Editing a nanobody against a plant phospholipase A2

The target is a phospholipase A2 from Magnoliopsida: MGGRGRAHGSSAMLLLFALLLSLVPSEGASPSRSRQQQVPCSKSCVAENCHTVGIRYGKYCGVGWTGCPGEKPCDELDACCKVHDECVGKQGVLNVECHEKFKGCIKKVKKSGKAGFSRKCPYETAMPTMIQGMDVAILFSQLGNKNIEL

The starting nanobody, numbered sequentially along its chain, is: QVQLQESGGGLVQAGGSLRLSCAASGQNLSNYVFGWFRQAPGKEREFVALIMWVFGFTYYADSVQGRFTISRDNAETTVYLQMNSLKPEDTAVYYCAANDSFGKLTEKAFDYWGQGTQVTVSS

A model of the two together, with the target as the first chain:
């Protein structure tokens, strides 16, 4: 591994930007671990932008997208997102363990063979989109730690 | 589950350009991360570039950043490596590789490999 093999492309910054900007107001608003979020919460099961980093799925899946307190997830994939939202809320969006656990959760749902709530964003579309989004987040979390071997 | 076939290698003068192609076949290609690796004689295989199929995120080794561009063509299920400003140290066998996104993203997680294509950059 080269110690200077950092990603510098606009695509890398765009994806990290999308993952972080939706969760982070400007740093002047709340510099502590207890961030003040102005993110609207969802009570509806949606399915939008299924092939992009801007995916919104169920109530809990998506950058800048989360379910209102107490809302039942729309399906088992959405439940994985709920747990991930809670993990990153406590540990921060750069916590690799949160992202790896999310991928693990998705893999279990895939193995179950169950269909999701949406025909517009079937699991065959939604799961790769979310997993690859997590791979980007993991890459960016590890660039400063120099743990990535590709 | 995925098969990879490289093409486009050859001999080129320093400063020149070359485009490698990797034809991918298999099911659920959107589940995969694709990459290019290279191996010079007597050296270990090293990472060059990757692309995530779903939304085209790319990542490059420092040694090729700004000179090489990885891209994809959904219609023909092909991954490309455009190599510009080639240097003699770019001489290597270039391999296309694929990683199932449901695995870990590490060099050890790339399970599918092409046969390689030789790139030789003369001074």
């Amino acid at each position: 591994m080269g110690g200077r093999g950092r990603a510098h492309g606009s695509s890398a910054m765009l994806l990290l930007f999308a993952l972080l900007l939706s969760l982070v107001p400007s740093e002047g608003a709340s510099p502590s671990r207890s961030r003040q979020q102005q993110v609207p919460c969802s009570k509806s099961c949606v399915a939008e932008n299924c092939h992009t980093v801007g995916i919104r799925y169920g109530k809990y899946c998506g950058v800048g997208w989360t379910g209102c307190p107490g809302e039942k997830p729309c399906d088992e994939l959405d439940a994985c997102c709920k747990v991930h939202d809670e993990c990153v809320g406590k540990q921060g969006v750069l916590n690799v363990e949160c992202h790896e656990k999310f991928k693990g959760c998705i893999k279990k749902v895939k193995k179950s063979g169950k269909a999701g709530f949406s025909r517009k964003c079937p699991y065959e579309t939604a799961m790769p989109t979310m997993i690859q989004g997590m791979d980007v987040a993991i890459l960016f979390s590890q660039l400063g730690n120099k743990n990535i071997e590709l | 589950q995925v098969q990879l076939q490289e093409s486009g290698g050859g001999l080129v003068q320093a400063g020149g350009s070359l485009r490698l192609s990797c034809a991918a076949s298999g099911q659920n290609l959107s589940n995969y991360v694709f990459g290019w690796f290279r191996q010079a004689p007597g050296k270990e295989r090293e990472f060059v570039a990757l692309i995530m199929w779903v939304f085209g995120f790319t990542y490059y080794a420092d040694s090729v950043q700004g000179r090489f561009t990885i891209s994809r063509d959904n219609a023909e299920t092909t991954v490309y490596l455009q190599m510009n400003s080639l240097k003699p140290e770019d001489t290597a066998v270039y391999y296309c590789a694929a990683n199932d996104s449901f695995g870990k993203l590490t060099e050890k997680a790339f399970d599918y490999w092409g046969q390689g294509t030789q790139v030789t950059v003369s001074s």

All structures and binding outcomes here are computed predictions rather than measurements.

The first mutant changes binder tryptophan 53 to glutamine, and predicted binding drops. Trp53, in CDR2, makes a backbone hydrogen bond to target Gln132, whereas the mutant cannot be placed reliably. Glutamine has the same backbone, so the ring may help shape the loop.

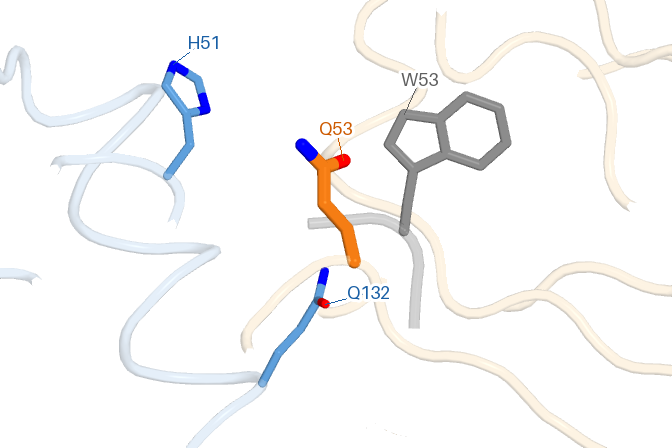
Tryptophan 53 to glutamine, with the old side chain gray, the new one orange, and target His51 and Gln132 blue. Here and below, any dashes link polar atoms that lie close in one sampled model; some don't hold up in repeat predictions, and the text doesn't count them.

With valine 54 to phenylalanine and leucine 105 to isoleucine, the nanobody is expected to bind less tightly. Val54 sits against target His51, Pro128, Thr129 and Gln132, and Leu105 against target Leu150. No dependable pose emerges. The ring may be too bulky, though either edit could be responsible.

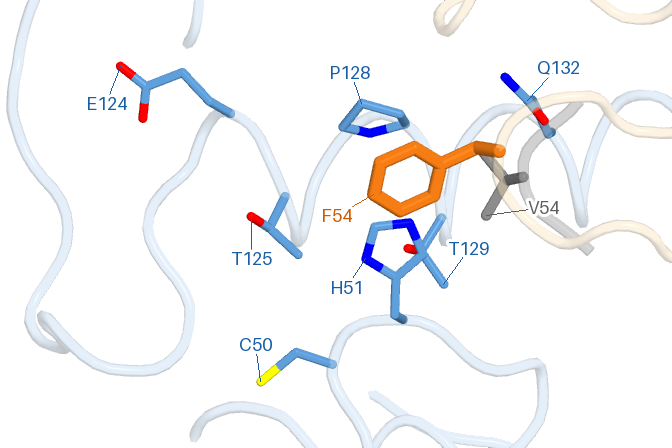
Valine 54 to phenylalanine, near target His51, Pro128, Thr129 and Gln132.

After phenylalanine 55 to tyrosine and serine 101 to aspartate, the modelled complex shows impaired binding. Both original residues touch target Gln132, Phe55 by packing and Ser101 also by hydrogen bonding. An added hydroxyl or charge could be costly to bury, but the new pose is too uncertain to tell.

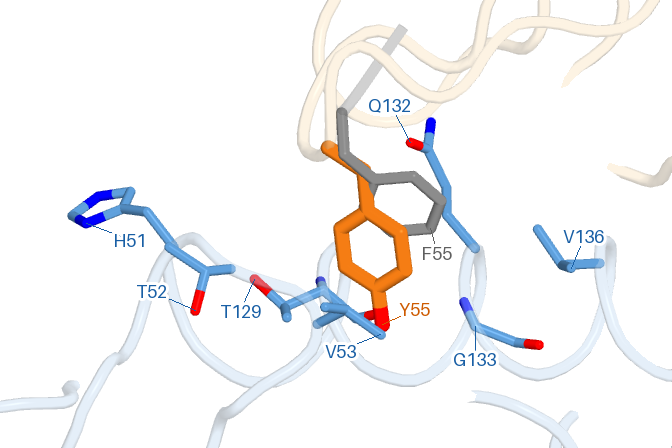
Phenylalanine 55 to tyrosine, near target Thr52, Thr129, Gln132 and Gly133.

Given tyrosine 59 to leucine, predicted binding falls. Tyr59 hydrogen bonds to the backbone of target Gly5 and lies against target Arg6, Ala7 and Leu150. Leucine lacks both ring and hydroxyl, which may be why no convincing pose forms.

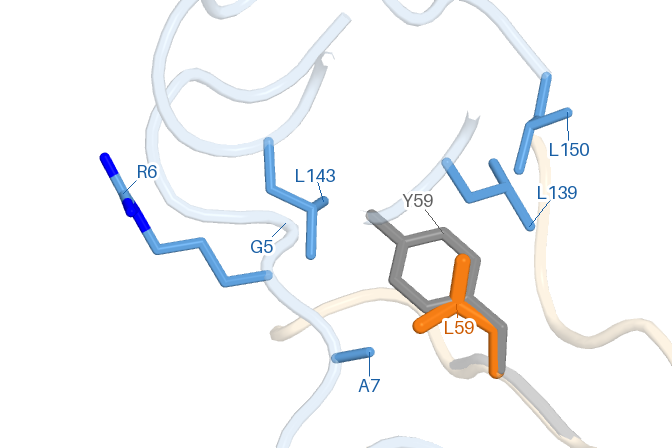
Tyrosine 59 to leucine, laid onto the earlier pose near target Gly5, Arg6, Ala7 and Leu150.

Changing tyrosine 59 to arginine and glutamate 107 to aspartate is expected to loosen binding. Binder Glu107 only grazes the target's C-terminus, so losing the tyrosine again seems the likelier cause, although the mutant's placement is unreliable.

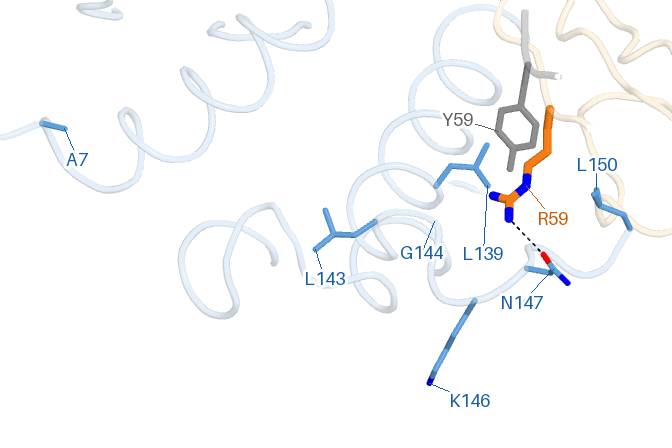
Tyrosine 59 to arginine, near target Ala7, Leu139, Leu143 and Leu150.

Following glycine 103 to threonine, the modelled complex shows greatly improved binding. The pose shifts, and this CDR3 residue's backbone hydrogen bond moves from target Lys103 to target Gln142. Binder Ser101 now bonds to that lysine, binder Asp100 gains a backbone bond to target Lys107, and binder Phe102 leaves target Lys110. Threonine restricts the backbone more than glycine, so it plausibly steadies a loop shape that fits better. This becomes the working design.

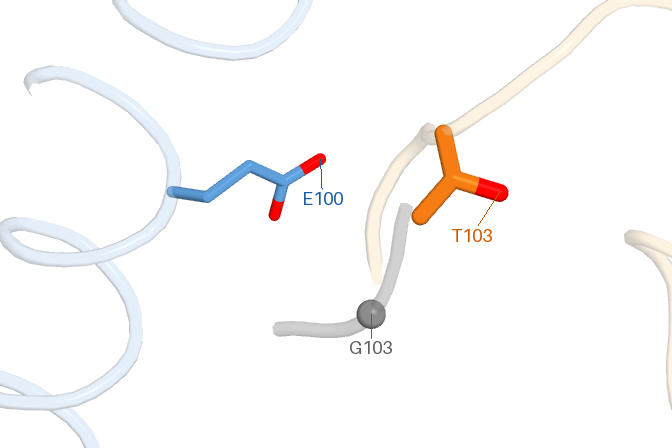
Glycine 103 to threonine near target Glu100, with the old binder laid onto the new pose.

With asparagine 31 to aspartate and phenylalanine 55 to isoleucine, predicted binding rises. Asn31 in CDR1 only skims the surface, whereas Asp31 forms a salt bridge with target Lys110. Ile55 keeps most of the ring's packing, on target Thr52, Val53, Thr129 and Gln132, and adds a backbone hydrogen bond to that glutamine. Binder Ser101 also gains a bond to target Asp135. The charge pairing, the more compact hydrophobe or both could be helping, and both edits enter the working design.

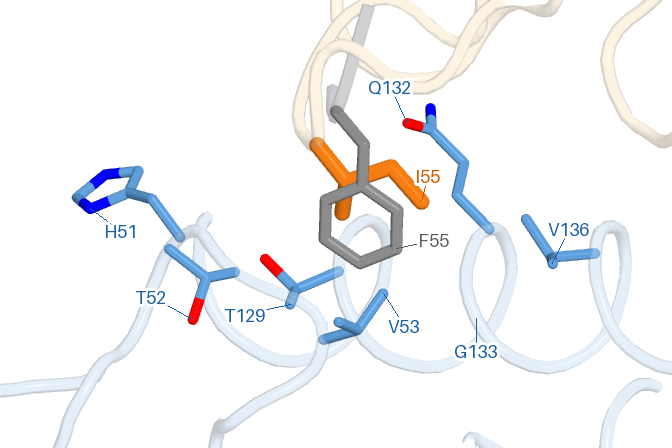
Phenylalanine 55 to isoleucine, near target Thr52, Val53, Thr129 and Gln132.

After threonine 106 to serine, the nanobody is predicted to bind about as tightly as the working design. Neither residue makes lasting contact with the target, so the methyl group probably matters little. Thr106 stays.

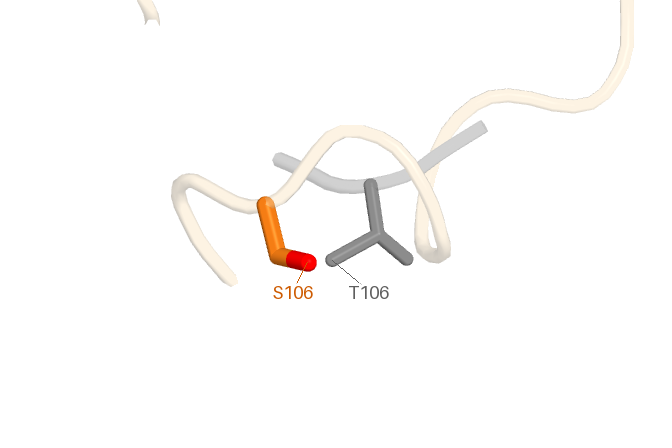
Threonine 106 to serine, with no target residue close enough to draw.

Following phenylalanine 57 to valine and phenylalanine 102 to histidine, the computed complex shows severely impaired binding. Phe57 covers target Val136, Leu139 and Phe140, of which valine reaches only Val136. His102 keeps a backbone bond to target Asp135 but loses the packing on target Asp135, Ile138 and Leu139, and the pose shifts. Both edits uncover hydrophobic surface on the same helix, a likely reason for the loss.

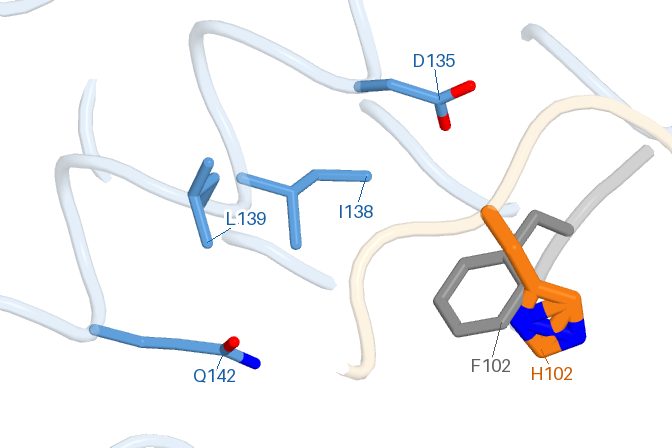
Phenylalanine 102 to histidine, near target Asp135, Ile138, Leu139 and Gln142.

Given lysine 104 to serine, predicted binding stays roughly level. Either residue merely brushes target Gln142. Binder Ser101 loses its bond to target Asp135 at no evident cost, and the working design is unchanged.

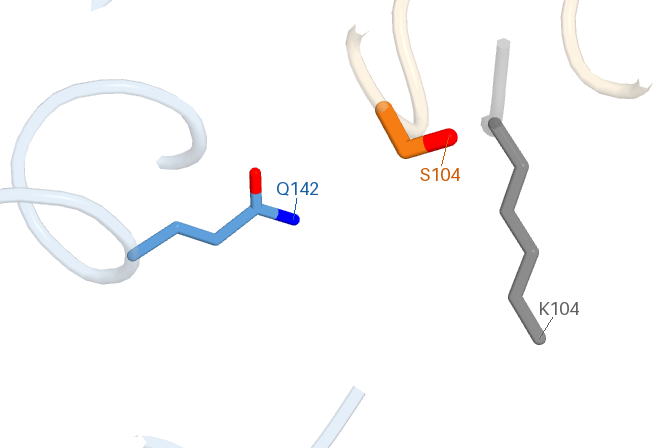
Lysine 104 to serine, near target Gln142.

With phenylalanine 57 to leucine and lysine 104 to arginine, the nanobody is expected to bind far less tightly. Leu57 still touches target Val136 and Phe140 but misses Leu139, and binder Val54 and Ile55 lose some packing too. Arg104 remains as peripheral as lysine. That suggests leucine is a poor substitute for the broad, flat ring, though the edits are not separated.

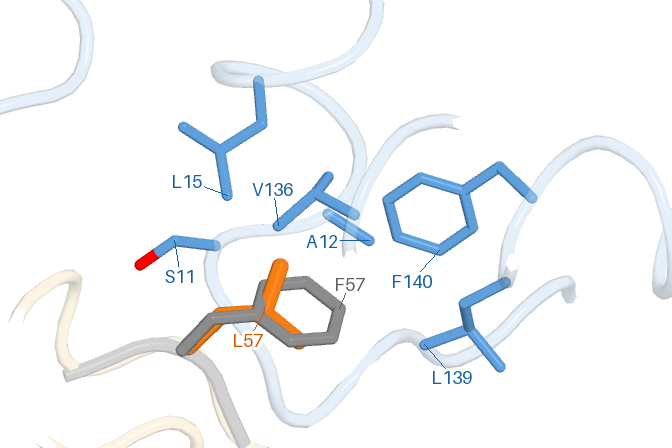
Phenylalanine 57 to leucine near target Val136, Leu139 and Phe140, with the old binder laid onto the new pose.

After serine 30 to tyrosine and valine 33 to isoleucine, the modelled complex shows essentially unchanged binding. Tyr30 keeps the backbone bond to target Gln132 and adds packing on target Pro128. Ile33 rests against that glutamine, where Val33 only grazed target Asp135. The contacts do not explain the lack of gain, and neither edit is kept.

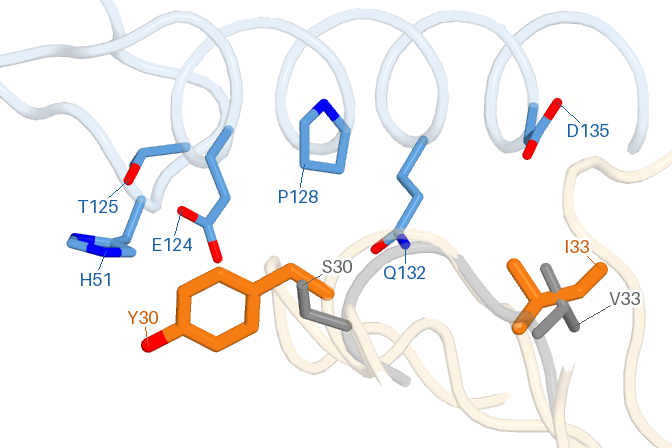
Serine 30 to tyrosine and valine 33 to isoleucine, near target Pro128, Gln132 and Asp135.

Given valine 33 to serine and phenylalanine 57 to arginine, predicted binding drops. Ser33 stays marginal, while Arg57 gives up the ring's packing and only skims target Val53 and Val136 in a shifted pose. A charged side chain probably suits this greasy patch poorly.

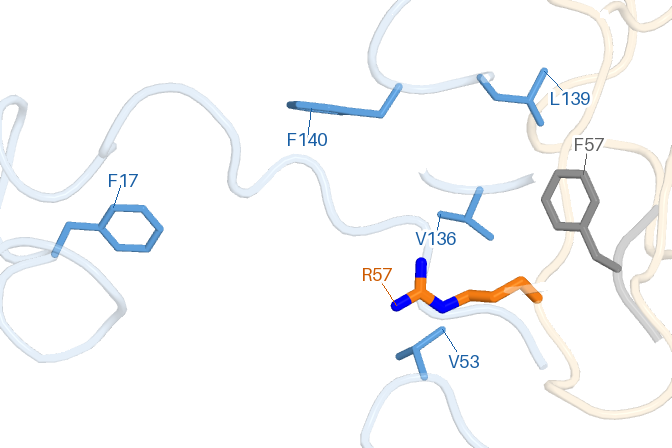
Phenylalanine 57 to arginine, near target Val53, Val136, Leu139 and Phe140.

With phenylalanine 102 to tyrosine and threonine 103 to valine, the mutant is expected to bind about as tightly as the working design. Tyr102 preserves the ring's contacts and adds packing and a hydrogen bond to target Gln142. Val103 retains the backbone bond to that glutamine, suggesting that threonine's branched shape matters more than its hydroxyl. Neither edit is carried forward.

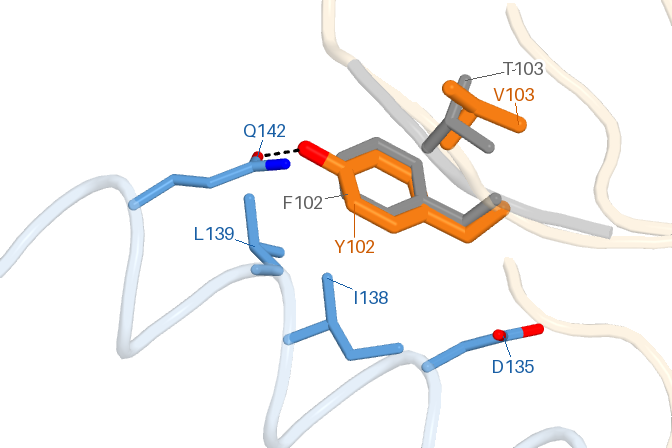
Phenylalanine 102 to tyrosine and threonine 103 to valine near target Asp135, Ile138, Leu139 and Gln142, with the old binder laid onto the new pose.

Following phenylalanine 102 to tryptophan and lysine 104 to proline, the modelled complex shows much weaker binding. The pose shifts, with Trp102 leaving target Asp135, Ile138 and Leu139 for a site around target Lys107, Met127 and Ile131. Pro104 makes little contact, and binder Ile55 loses its backbone bond to target Gln132. The larger ring may not fit the old site, or proline may bend CDR3 away from it.

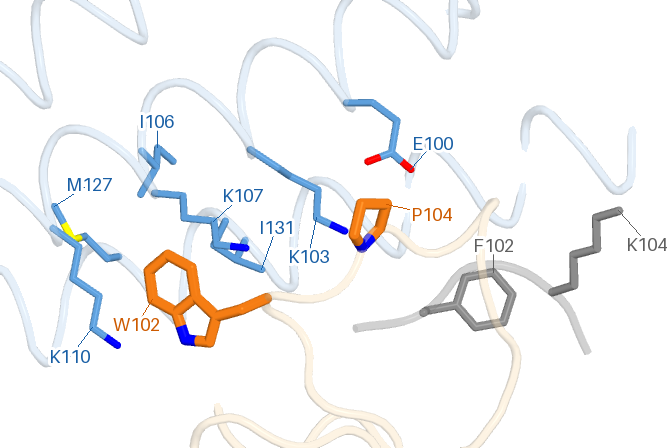
Phenylalanine 102 to tryptophan and lysine 104 to proline near target Lys103, Lys107, Met127 and Ile131, with the old binder laid onto the new pose.

With tyrosine 32 to aspartate and phenylalanine 57 to isoleucine, predicted binding falls sharply. Asp32 turns a glancing contact with target Gln132 into a backbone bond, but binder Ser30 loses its own. Ile57 holds target Val136 while letting go of Leu139 and Phe140. This fits a need for the ring, though the new charge may also hurt.

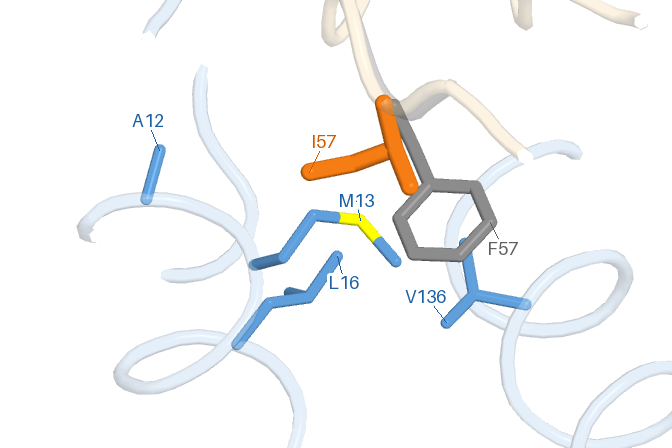
Phenylalanine 57 to isoleucine near target Ala12, Met13, Leu16 and Val136, with the old binder laid onto the new pose.

After isoleucine 55 to threonine and tyrosine 59 to phenylalanine, the nanobody is expected to bind much less tightly. Thr55 keeps the backbone bond but loses isoleucine's packing on target Thr52, Val53, Thr129 and Gln132. Phe59 still lies on target Leu139 and Leu143, as Tyr59 does in the working design. The smaller, more polar residue at 55 is therefore the stronger suspect, without clearing the other edit.

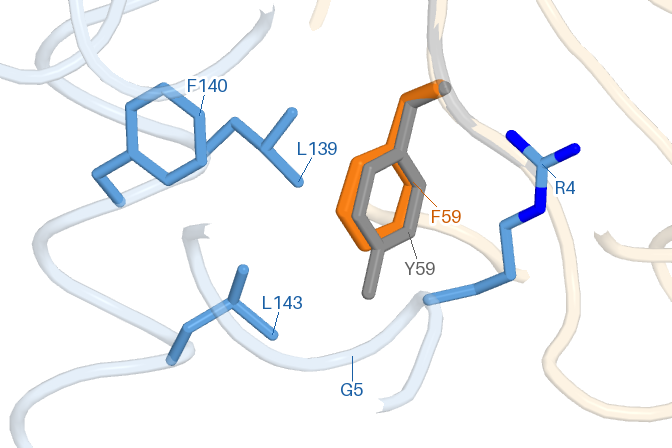
Tyrosine 59 to phenylalanine near target Gly5, Leu139 and Leu143, with the old binder laid onto the new pose.

Following valine 54 to alanine and lysine 104 to serine, the computed complex shows improved binding. Ala54 keeps its packing on target Pro128 and its backbone bond to target Gln132, shedding valine's other contacts, while binder Tyr32 gains a backbone bond to that glutamine. Ser104 still just brushes target Gln142. Since the serine edit alone is neutral, alanine probably drives the gain, perhaps by letting the loops settle around the helix. Both edits are kept.

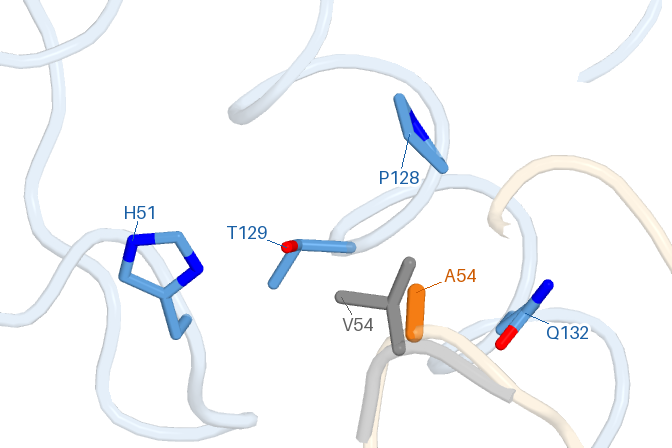
Valine 54 to alanine, near target His51, Pro128, Thr129 and Gln132.

That mutant is the best overall, carrying Asp31, Ala54, Ile55, Thr103 and Ser104. Its interface is modelled with confidence, and it is predicted to bind far better than the start. Its sequence is: QVQLQESGGGLVQAGGSLRLSCAASGQNLSDYVFGWFRQAPGKEREFVALIMWAIGFTYYADSVQGRFTISRDNAETTVYLQMNSLKPEDTAVYYCAANDSFTSLTEKAFDYWGQGTQVTVSS

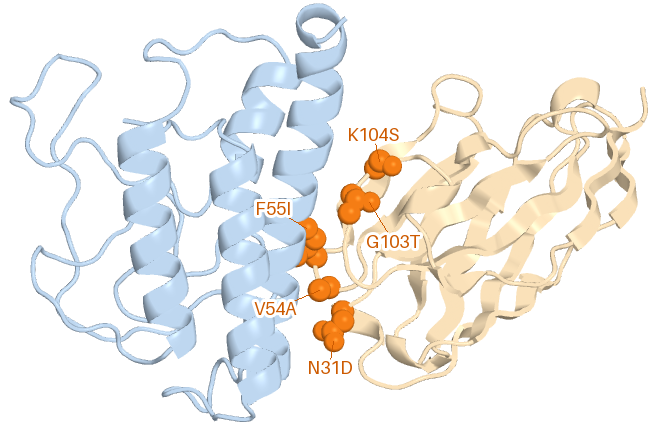
The final complex, with the target pale blue, the binder pale orange and side chains that differ from the start as orange spheres.

The predictions favor a binder that follows the target helix from Pro128 to Leu143. Target Gln132 is the polar anchor, taking backbone hydrogen bonds from CDR1 and CDR2. Around it, the binder does best with tryptophan at 53, a small residue at 54 and a hydrophobe such as isoleucine at 55. Farther along, binder Phe57, Tyr59 and phenylalanine or tyrosine at 102 cover the hydrophobic face formed by target Val136, Ile138, Leu139, Phe140 and Leu143. Threonine or valine suits binder position 103, while binder Asp31 and Ser101 pair with target Lys110 and Lys103, respectively.

The predictions argue against replacing the ring at 57 with an aliphatic or charged side chain, and against glycine at 103, bulk at 54, added polarity at 55, or histidine or tryptophan at 102, though most of this evidence comes from paired edits. Extra contacts alone do not guarantee better predicted binding.